Side-chain replacements in a minibinder for FolD

The target was the bifunctional protein FolD from the Terrabacteria group.

Target sequence: MAQLLKGAAVATSLCEDLLPRINKLVQAHITPTLAVIRVGEDAGALSYERAAQKRADKLGCKLKVYAFDEDVSQQQLITQITKINEDSSIHGCLLFRPLPKTLDERLICNTLLPQKDVDGITQGSLYGVFAGQKVGFAPCTAQACMAMLDYYGIDICGKHVCVIGRSLVIGRPVSMLAQHRNATVTMCHSKTKDLTKHLQAADIIIAALGHARFVTSNMVLEHQTLIDVGINWDASAQKLVGDVDFEHVEPKVCAITPVPGGIGSITTTILMQHVVEAAEIQQVLKA

Starting binder sequence: MSFEELKEQAREKIKNVIGKDVDDLLELIEDLAAIASSAYASGDFELFQFMIAILEVLAEETDNDEVKEKLEELIDIFEEEYFQAKRISRYA

Backbone model:
Amino acid sequence: MAQLLKGAAVATSLCEDLLPRINKLVQAHITPTLAVIRVGEDAGALSYERAAQKRADKLGCKLKVYAFDEDVSQQQLITQITKINEDSSIHGCLLFRPLPKTLDERLICNTLLPQKDVDGITQGSLYGVFAGQKVGFAPCTAQACMAMLDYYGIDICGKHVCVIGRSLVIGRPVSMLAQHRNATVTMCHSKTKDLTKHLQAADIIIAALGHARFVTSNMVLEHQTLIDVGINWDASAQKLVGDVDFEHVEPKVCAITPVPGGIGSITTTILMQHVVEAAEIQQVLKA
Amino acid sequence: MSFEELKEQAREKIKNVIGKDVDDLLELIEDLAAIASSAYASGDFELFQFMIAILEVLAEETDNDEVKEKLEELIDIFEEEYFQAKRISRYA
Repeated sequence: MAQLLKGAAVATSLCEDLLPRINKLVQAHITPTLAVIRVGEDAGALSYERAAQKRADKLGCKLKVYAFDEDVSQQQLITQITKINEDSSIHGCLLFRPLPKTLDERLICNTLLPQKDVDGITQGSLYGVFAGQKVGFAPCTAQACMAMLDYYGIDICGKHVCVIGRSLVIGRPVSMLAQHRNATVTMCHSKTKDLTKHLQAADIIIAALGHARFVTSNMVLEHQTLIDVGINWDASAQKLVGDVDFEHVEPKVCAITPVPGGIGSITTTILMQHVVEAAEIQQVLKA
Repeated sequence: MSFEELKEQAREKIKNVIGKDVDDLLELIEDLAAIASSAYASGDFELFQFMIAILEVLAEETDNDEVKEKLEELIDIFEEEYFQAKRISRYA
């Protein structure tokens, strides 16, 4: 029976660590402030915005919402992002994606300064992750994987980490974050031959491919830790499931994240952690 | 309809259930979660928002810590992880 790697405990611990840092900033007359840019009124995005507001309130941080209609022009968004870049009272910015298809999402996203790119969507942030340099921030989902390992005391130095998936949002950044922690990393994908061989060679498996129940019990071994980043809708079960076949894998392995309630439960708290870090960095650079 | 207006409607609908024992409330919560999940999947986002509002009001009104913790966990899942599922699927 595996140890369950629950995200709620990680999020609570992260918030407890953030409070003294936020209090120190507030004593210096700095309130960590997140700008949120939302185009349209997607119900999921509105619910996430409410969750972010609740998190910010609990931490004593501010949230500023910049809402636009779906017919917003590219120039209007670029102008707003430029204003956010120049506003020293705003420390981070979250741009809800995807943008309407009529807009150049890549151009708009890269208008944001890496120093305010708290969800790691810009080229500068991705370069910082690749190079192991403090330029921007890692994507929150990838960072949440590291926070999970840290909270549960899972040291990956010298260990084999296998990552399934190579997206810019998850697989590539998490592979580099693990590499920077001295893990030996194997990155797998849809063209990988003999995937099971690679998975069974690993100490830790990070599944980030967006395919419900893809990793099965015959692909894994009892000593392994599974970090399931996938969140997929299973219409027949009427619920969210991960990339791992949890029902059959959980009894076999050493540790596993659930879905929901695993990595996805941490990401909003990581977002606020990045905002606090951005405010701390801005204070140091100005001093 | 604003989320606060949805919560007001939710308060009226749950008046007679808030006093139920823990086991009955936990069973009700599972039923509400299933309805919320189905509403999201079918694109009935107005119902999805209303189901979240019901869960929030129950969490505010209950005196039982176990029930409150379960409700807060479900609210976090529906507000945070369902949006991420759509985004992860698109960019994975």

All structures and binding outcomes here were predicted by computer, and none was measured.

The first mutant changed binder Ile52 to Trp and Glu81 to Phe. Against the parent sequence, meaning the best design so far, it lost heavily on predicted affinity. No reliable complex emerged. Ile52 had only grazed the target, whereas Glu81 had hydrogen bonded to target Ser265 and the Gly261 backbone. Phenylalanine cannot make those bonds, though the bulky tryptophan may also have interfered.

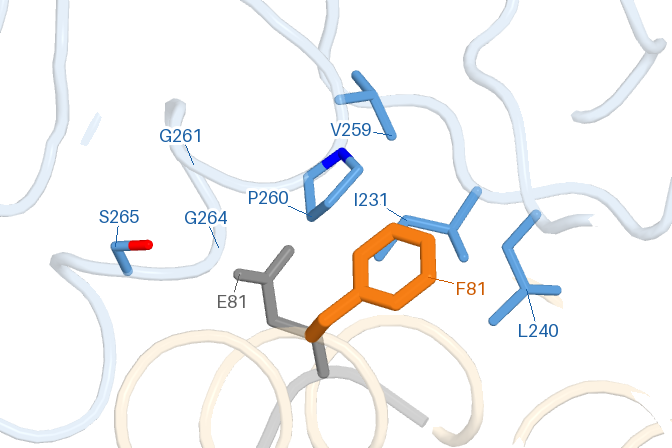
Glu81 to Phe near target Pro260, Gly261 and Ser265, with the old side chain gray, the new one orange and target residues blue. The close-ups each come from a single predicted structure, whose polar contacts are dashed; some don't hold up in repeat predictions, and the text doesn't count them.

Replacing Glu80 with Gln and Glu81 with Leu gave a poorer predicted binder than the parent sequence. The pose shifted, Gln80 lacked the salt bridge to target Arg55, and Leu81 lay against target Leu240 without the former hydrogen bonds. Removing neighboring negative charges may have loosened this part of the fourth helix.

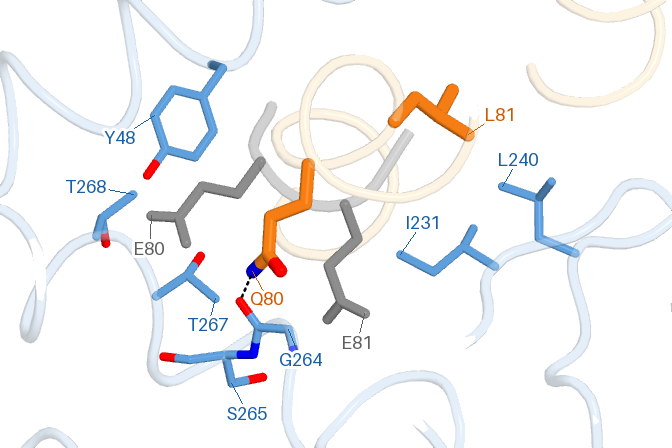
Glu80 to Gln and Glu81 to Leu, with target Tyr48, Leu240, Gly264 and Ser265.

With Ala41 changed to Leu and Glu80 to Trp, the parent sequence was expected to remain much the better binder. The mutant could not be placed with confidence. Ala41 had rested against target Trp233, and Glu80 against target Tyr48 and Ala51, so either larger side chain may have crowded its site.

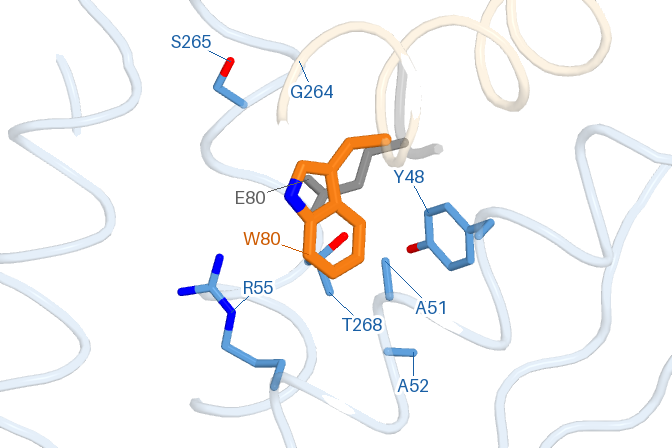
Glu80 to Trp, with target Tyr48, Ala51 and Arg55.

The mutant with Ile75 to Val and Lys86 to Arg won on predicted affinity and became the parent sequence. Position 75 still only brushed target Lys54, and Arg86 kept no steady contact where lysine had paired with target Asp42. These local changes did not explain the gain. Elsewhere, some contacts lapsed while binder Tyr40, Glu80 and Gln84 reached target Trp233, Thr268 and Ile231, respectively.

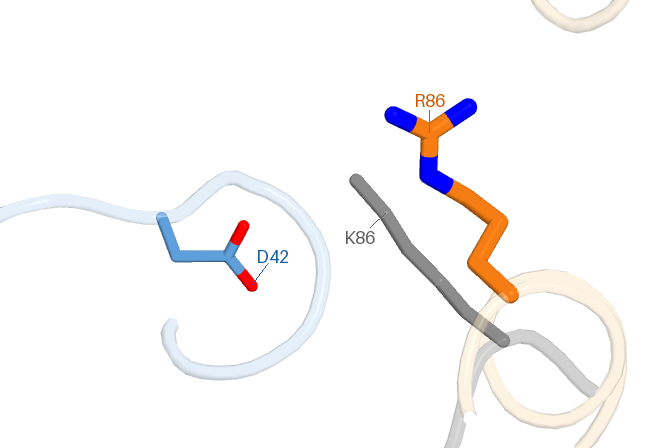
Lys86 to Arg, with target Asp42.

Changing Ser37 to Glu and Ala85 to Trp weakened predicted binding relative to the parent sequence. Position 37 remained marginal to the interface. Trp85 kept alanine's contact with target Ile231 but lost that with Asn232, suggesting that the large ring had little to gain there.

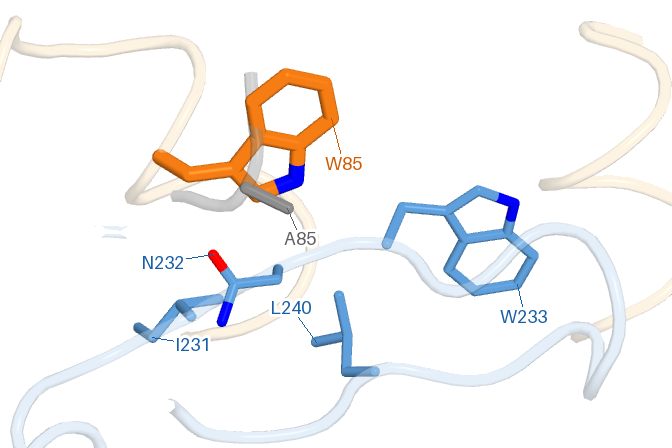
Ala85 to Trp, with target Ile231, Asn232 and Trp233.

After Phe45 to Leu and Arg90 to Gly, the parent sequence again stood as the better predicted binder. Leu45 still met target Ala43. Gly90 traded a hydrogen bond to target Ser167 and packing against Ile170 for a backbone bond to Arg166, while binder Tyr91 lost contact with target Ala208, Gly210 and Ile231. Glycine's flexibility may have unsettled the end of the helix.

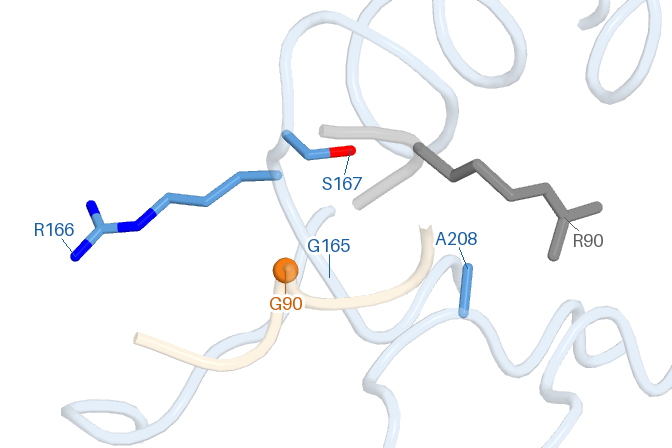
Arg90 to Gly near target Arg166 and Ser167, with the old binder laid onto the new pose.

The next mutant combined Phe3 to Ala, Glu81 to Ile and Tyr82 to Arg, and lost by a wide margin on predicted affinity. It had no dependable pose. The replacements removed the ring beside target Arg50, the hydrogen bond to target Gly261 and the aromatic packing against target Trp233 and Leu240. Any of these losses could have mattered.

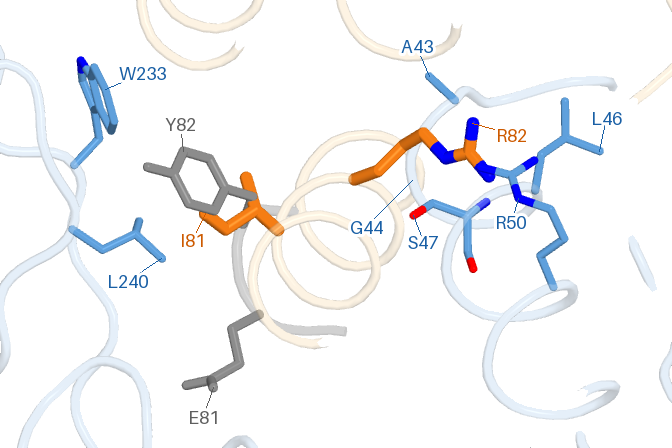
Glu81 to Ile and Tyr82 to Arg, with the mutant laid onto the earlier pose and target Arg50, Trp233 and Leu240 drawn.

Together, Tyr40 to Glu, Phe45 to His and Phe78 to Ala made a far poorer predicted binder. Again no trustworthy complex formed. Tyr40 had leaned on target Trp233 and Phe45 on target Ala43, contacts less suited to polar side chains. Phe78 had hardly reached the target, but may have supported the binder's own fold.

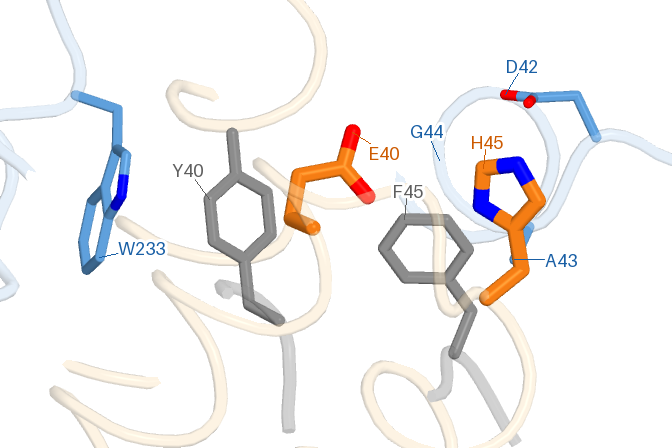
Tyr40 to Glu and Phe45 to His, with target Ala43 and Trp233.

With Ile88 to Phe and Ala92 to Leu, the parent sequence was roughly matched in predicted binding, and was retained. Both positions had been largely unengaged. Phe88 now reached target Thr141 and Ile170, and Leu92 reached Ile170 and Leu209. The added hydrophobic contact may have been offset by losses such as binder Glu80's hydrogen bond to target Thr268.

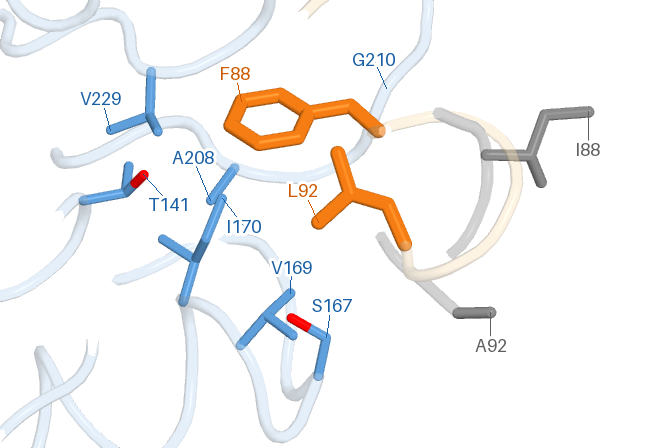
Ile88 to Phe and Ala92 to Leu, with target Thr141 and Ile170.

The mutant carrying Ser38 to Asn, Phe83 to Tyr and Arg87 to Leu won on predicted affinity and became the parent sequence. Asn38 hydrogen bonded to target Gln238, which serine had only skimmed. Phe83 had lain by target Ala43, Gly44 and Ser47; Tyr83 sat among Gly44, Ala45, Tyr48 and Phe96 and bonded to the Arg97 backbone, plausibly through its added hydroxyl. Leu87 nestled against target Arg97, removing a positive charge from beside another. Each change made chemical sense, but none was tested alone.

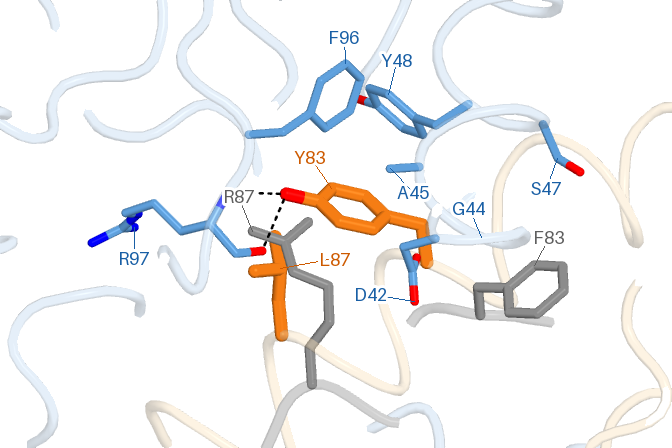
Phe83 to Tyr and Arg87 to Leu, with target Tyr48, Phe96 and Arg97.

Ser37 to Gly, Gln49 to Glu and Glu80 to Ile gave a binder predicted to be about equivalent to the parent sequence, which stayed. Gly37 drew away from target Trp233. Glu49 kept the hydrogen bond to target Ser47 and formed a salt bridge with Arg50, but lost the bond to the Ala43 backbone. Ile80 fitted against target Tyr48, Ala51 and Thr268 without pairing with Arg55. That salt bridge therefore seemed dispensable, at least in this combination.

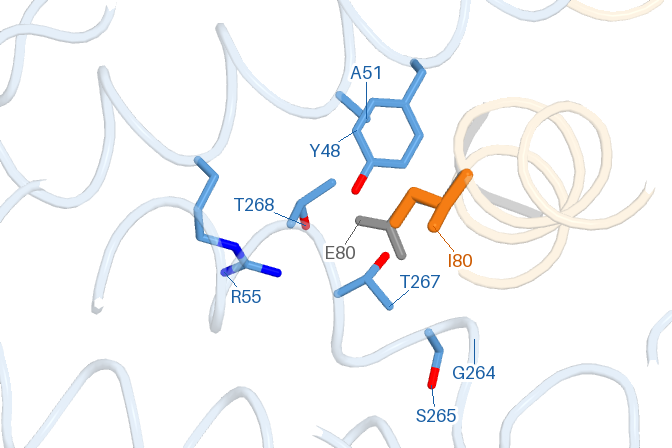
Glu80 to Ile, with target Tyr48, Ala51, Arg55 and Thr268.

With Phe48 to Ile and Phe78 to Glu, the parent sequence was expected to be by far the better binder. Both rings had been at the fringe of the interface. Ile48 now met target Ala43, Glu78 stayed marginal, and binder Gln49 lost its bond to the Ala43 backbone. Such modest changes hardly explained the drop, so the rings may have mattered within the binder's core.

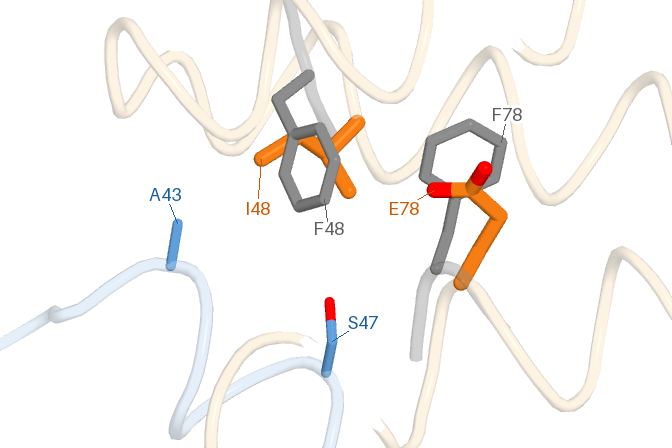
Phe48 to Ile and Phe78 to Glu, with target Ala43 and Ser47.

The mutant with Phe3 to Tyr, Ala41 to Leu and Glu81 to Asp lost on predicted affinity. Tyr3 and Leu41 kept their contacts with target Arg50 and Trp233. Asp81 held on to target Ile231 but lost Pro260, Gly264 and the hydrogen bonds to Gly261 and Ser265. Aspartate has the same charge as glutamate but is one carbon shorter, which suggested that reach mattered here.

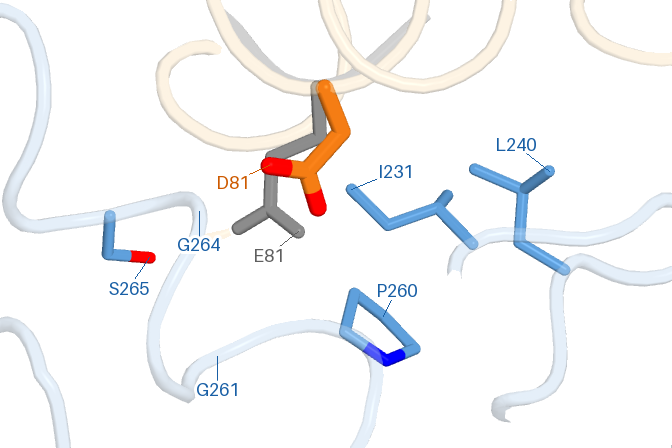
Glu81 to Asp, with target Ile231, Pro260, Gly261 and Ser265.

Phe3 to Tyr with Ser37 to Gly made a better predicted binder than the parent sequence, and both were kept. Tyr3 stayed against target Arg50, while Gly37 gave up close contact with target Trp233. Binder Ala34, Tyr40 and Phe45 gained contacts with target Gln238, Gly44 and Asp42, respectively, although Glu81 lost its bond to target Ser265. Glycine may have let the second helix settle closer, but the replacements' effects were not separated. Tyr3's presence here also hinted that the previous loss came from position 41 or 81.

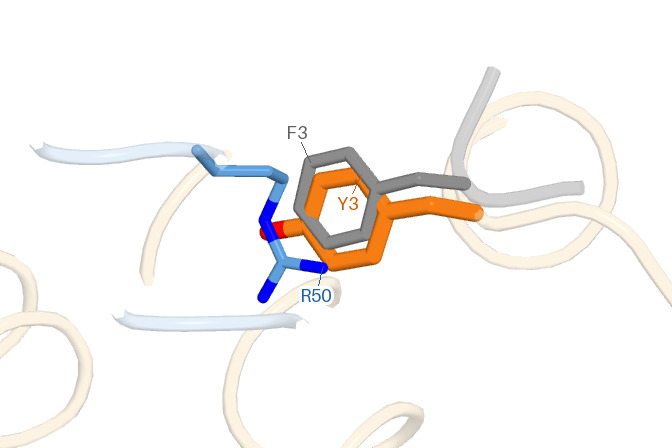
Phe3 to Tyr, with target Arg50.

This mutant was the best overall, with a confidently modelled interface and far better predicted binding than the start. It carried Phe3 to Tyr, Ser37 to Gly, Ser38 to Asn, Ile75 to Val, Phe83 to Tyr, Lys86 to Arg and Arg87 to Leu.

Final binder sequence: MSYEELKEQAREKIKNVIGKDVDDLLELIEDLAAIAGNAYASGDFELFQFMIAILEVLAEETDNDEVKEKLEELVDIFEEEYYQARLISRYA

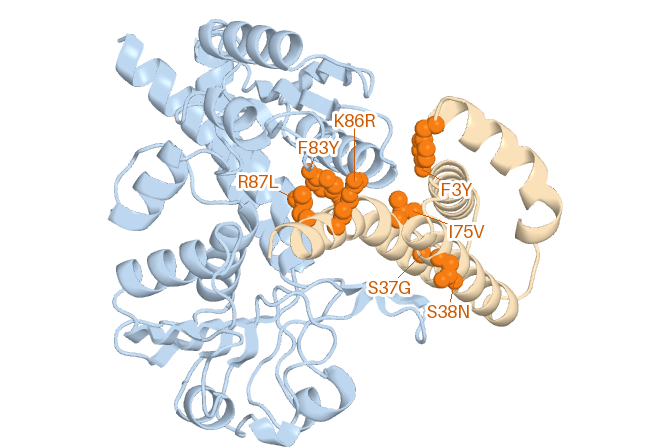
The final complex, with the target pale blue, the binder pale orange and side chains that differ from the start as orange spheres.

The predictions favored an interface carried mainly by the binder's fourth helix. Acidic Glu79 and Glu80, helped by Glu56 on the third helix, faced target Arg50, Lys54 and Arg55, although position 80 tolerated isoleucine in one combination. Glu81 supplied a long polar side chain for the target Gly261 backbone, and every mutant that replaced it fared worse. Gln49 hydrogen bonded to target Ala43, Ser47 and Arg50, and Gln84 to Gly264 and Thr267. Arg86 paired with target Asp42 in the final model. The favored design also placed Tyr82 against target Trp233 and Leu240, Tyr83 beside Tyr48 and Phe96, uncharged Leu87 against Arg97, Ile88 against Ile170 and Ile231, and Tyr91 by Pro98 and Glu105.

Since replacements always came in groups, the cautions remained inferences. The predictions favored keeping positions 41 and 85 small and keeping rings at 3, 40, 45, 48, 78 and 82, even where they scarcely met the target. They argued against tryptophan at 52 or 80, glycine at 90, and a shorter or hydrophobic side chain at 81.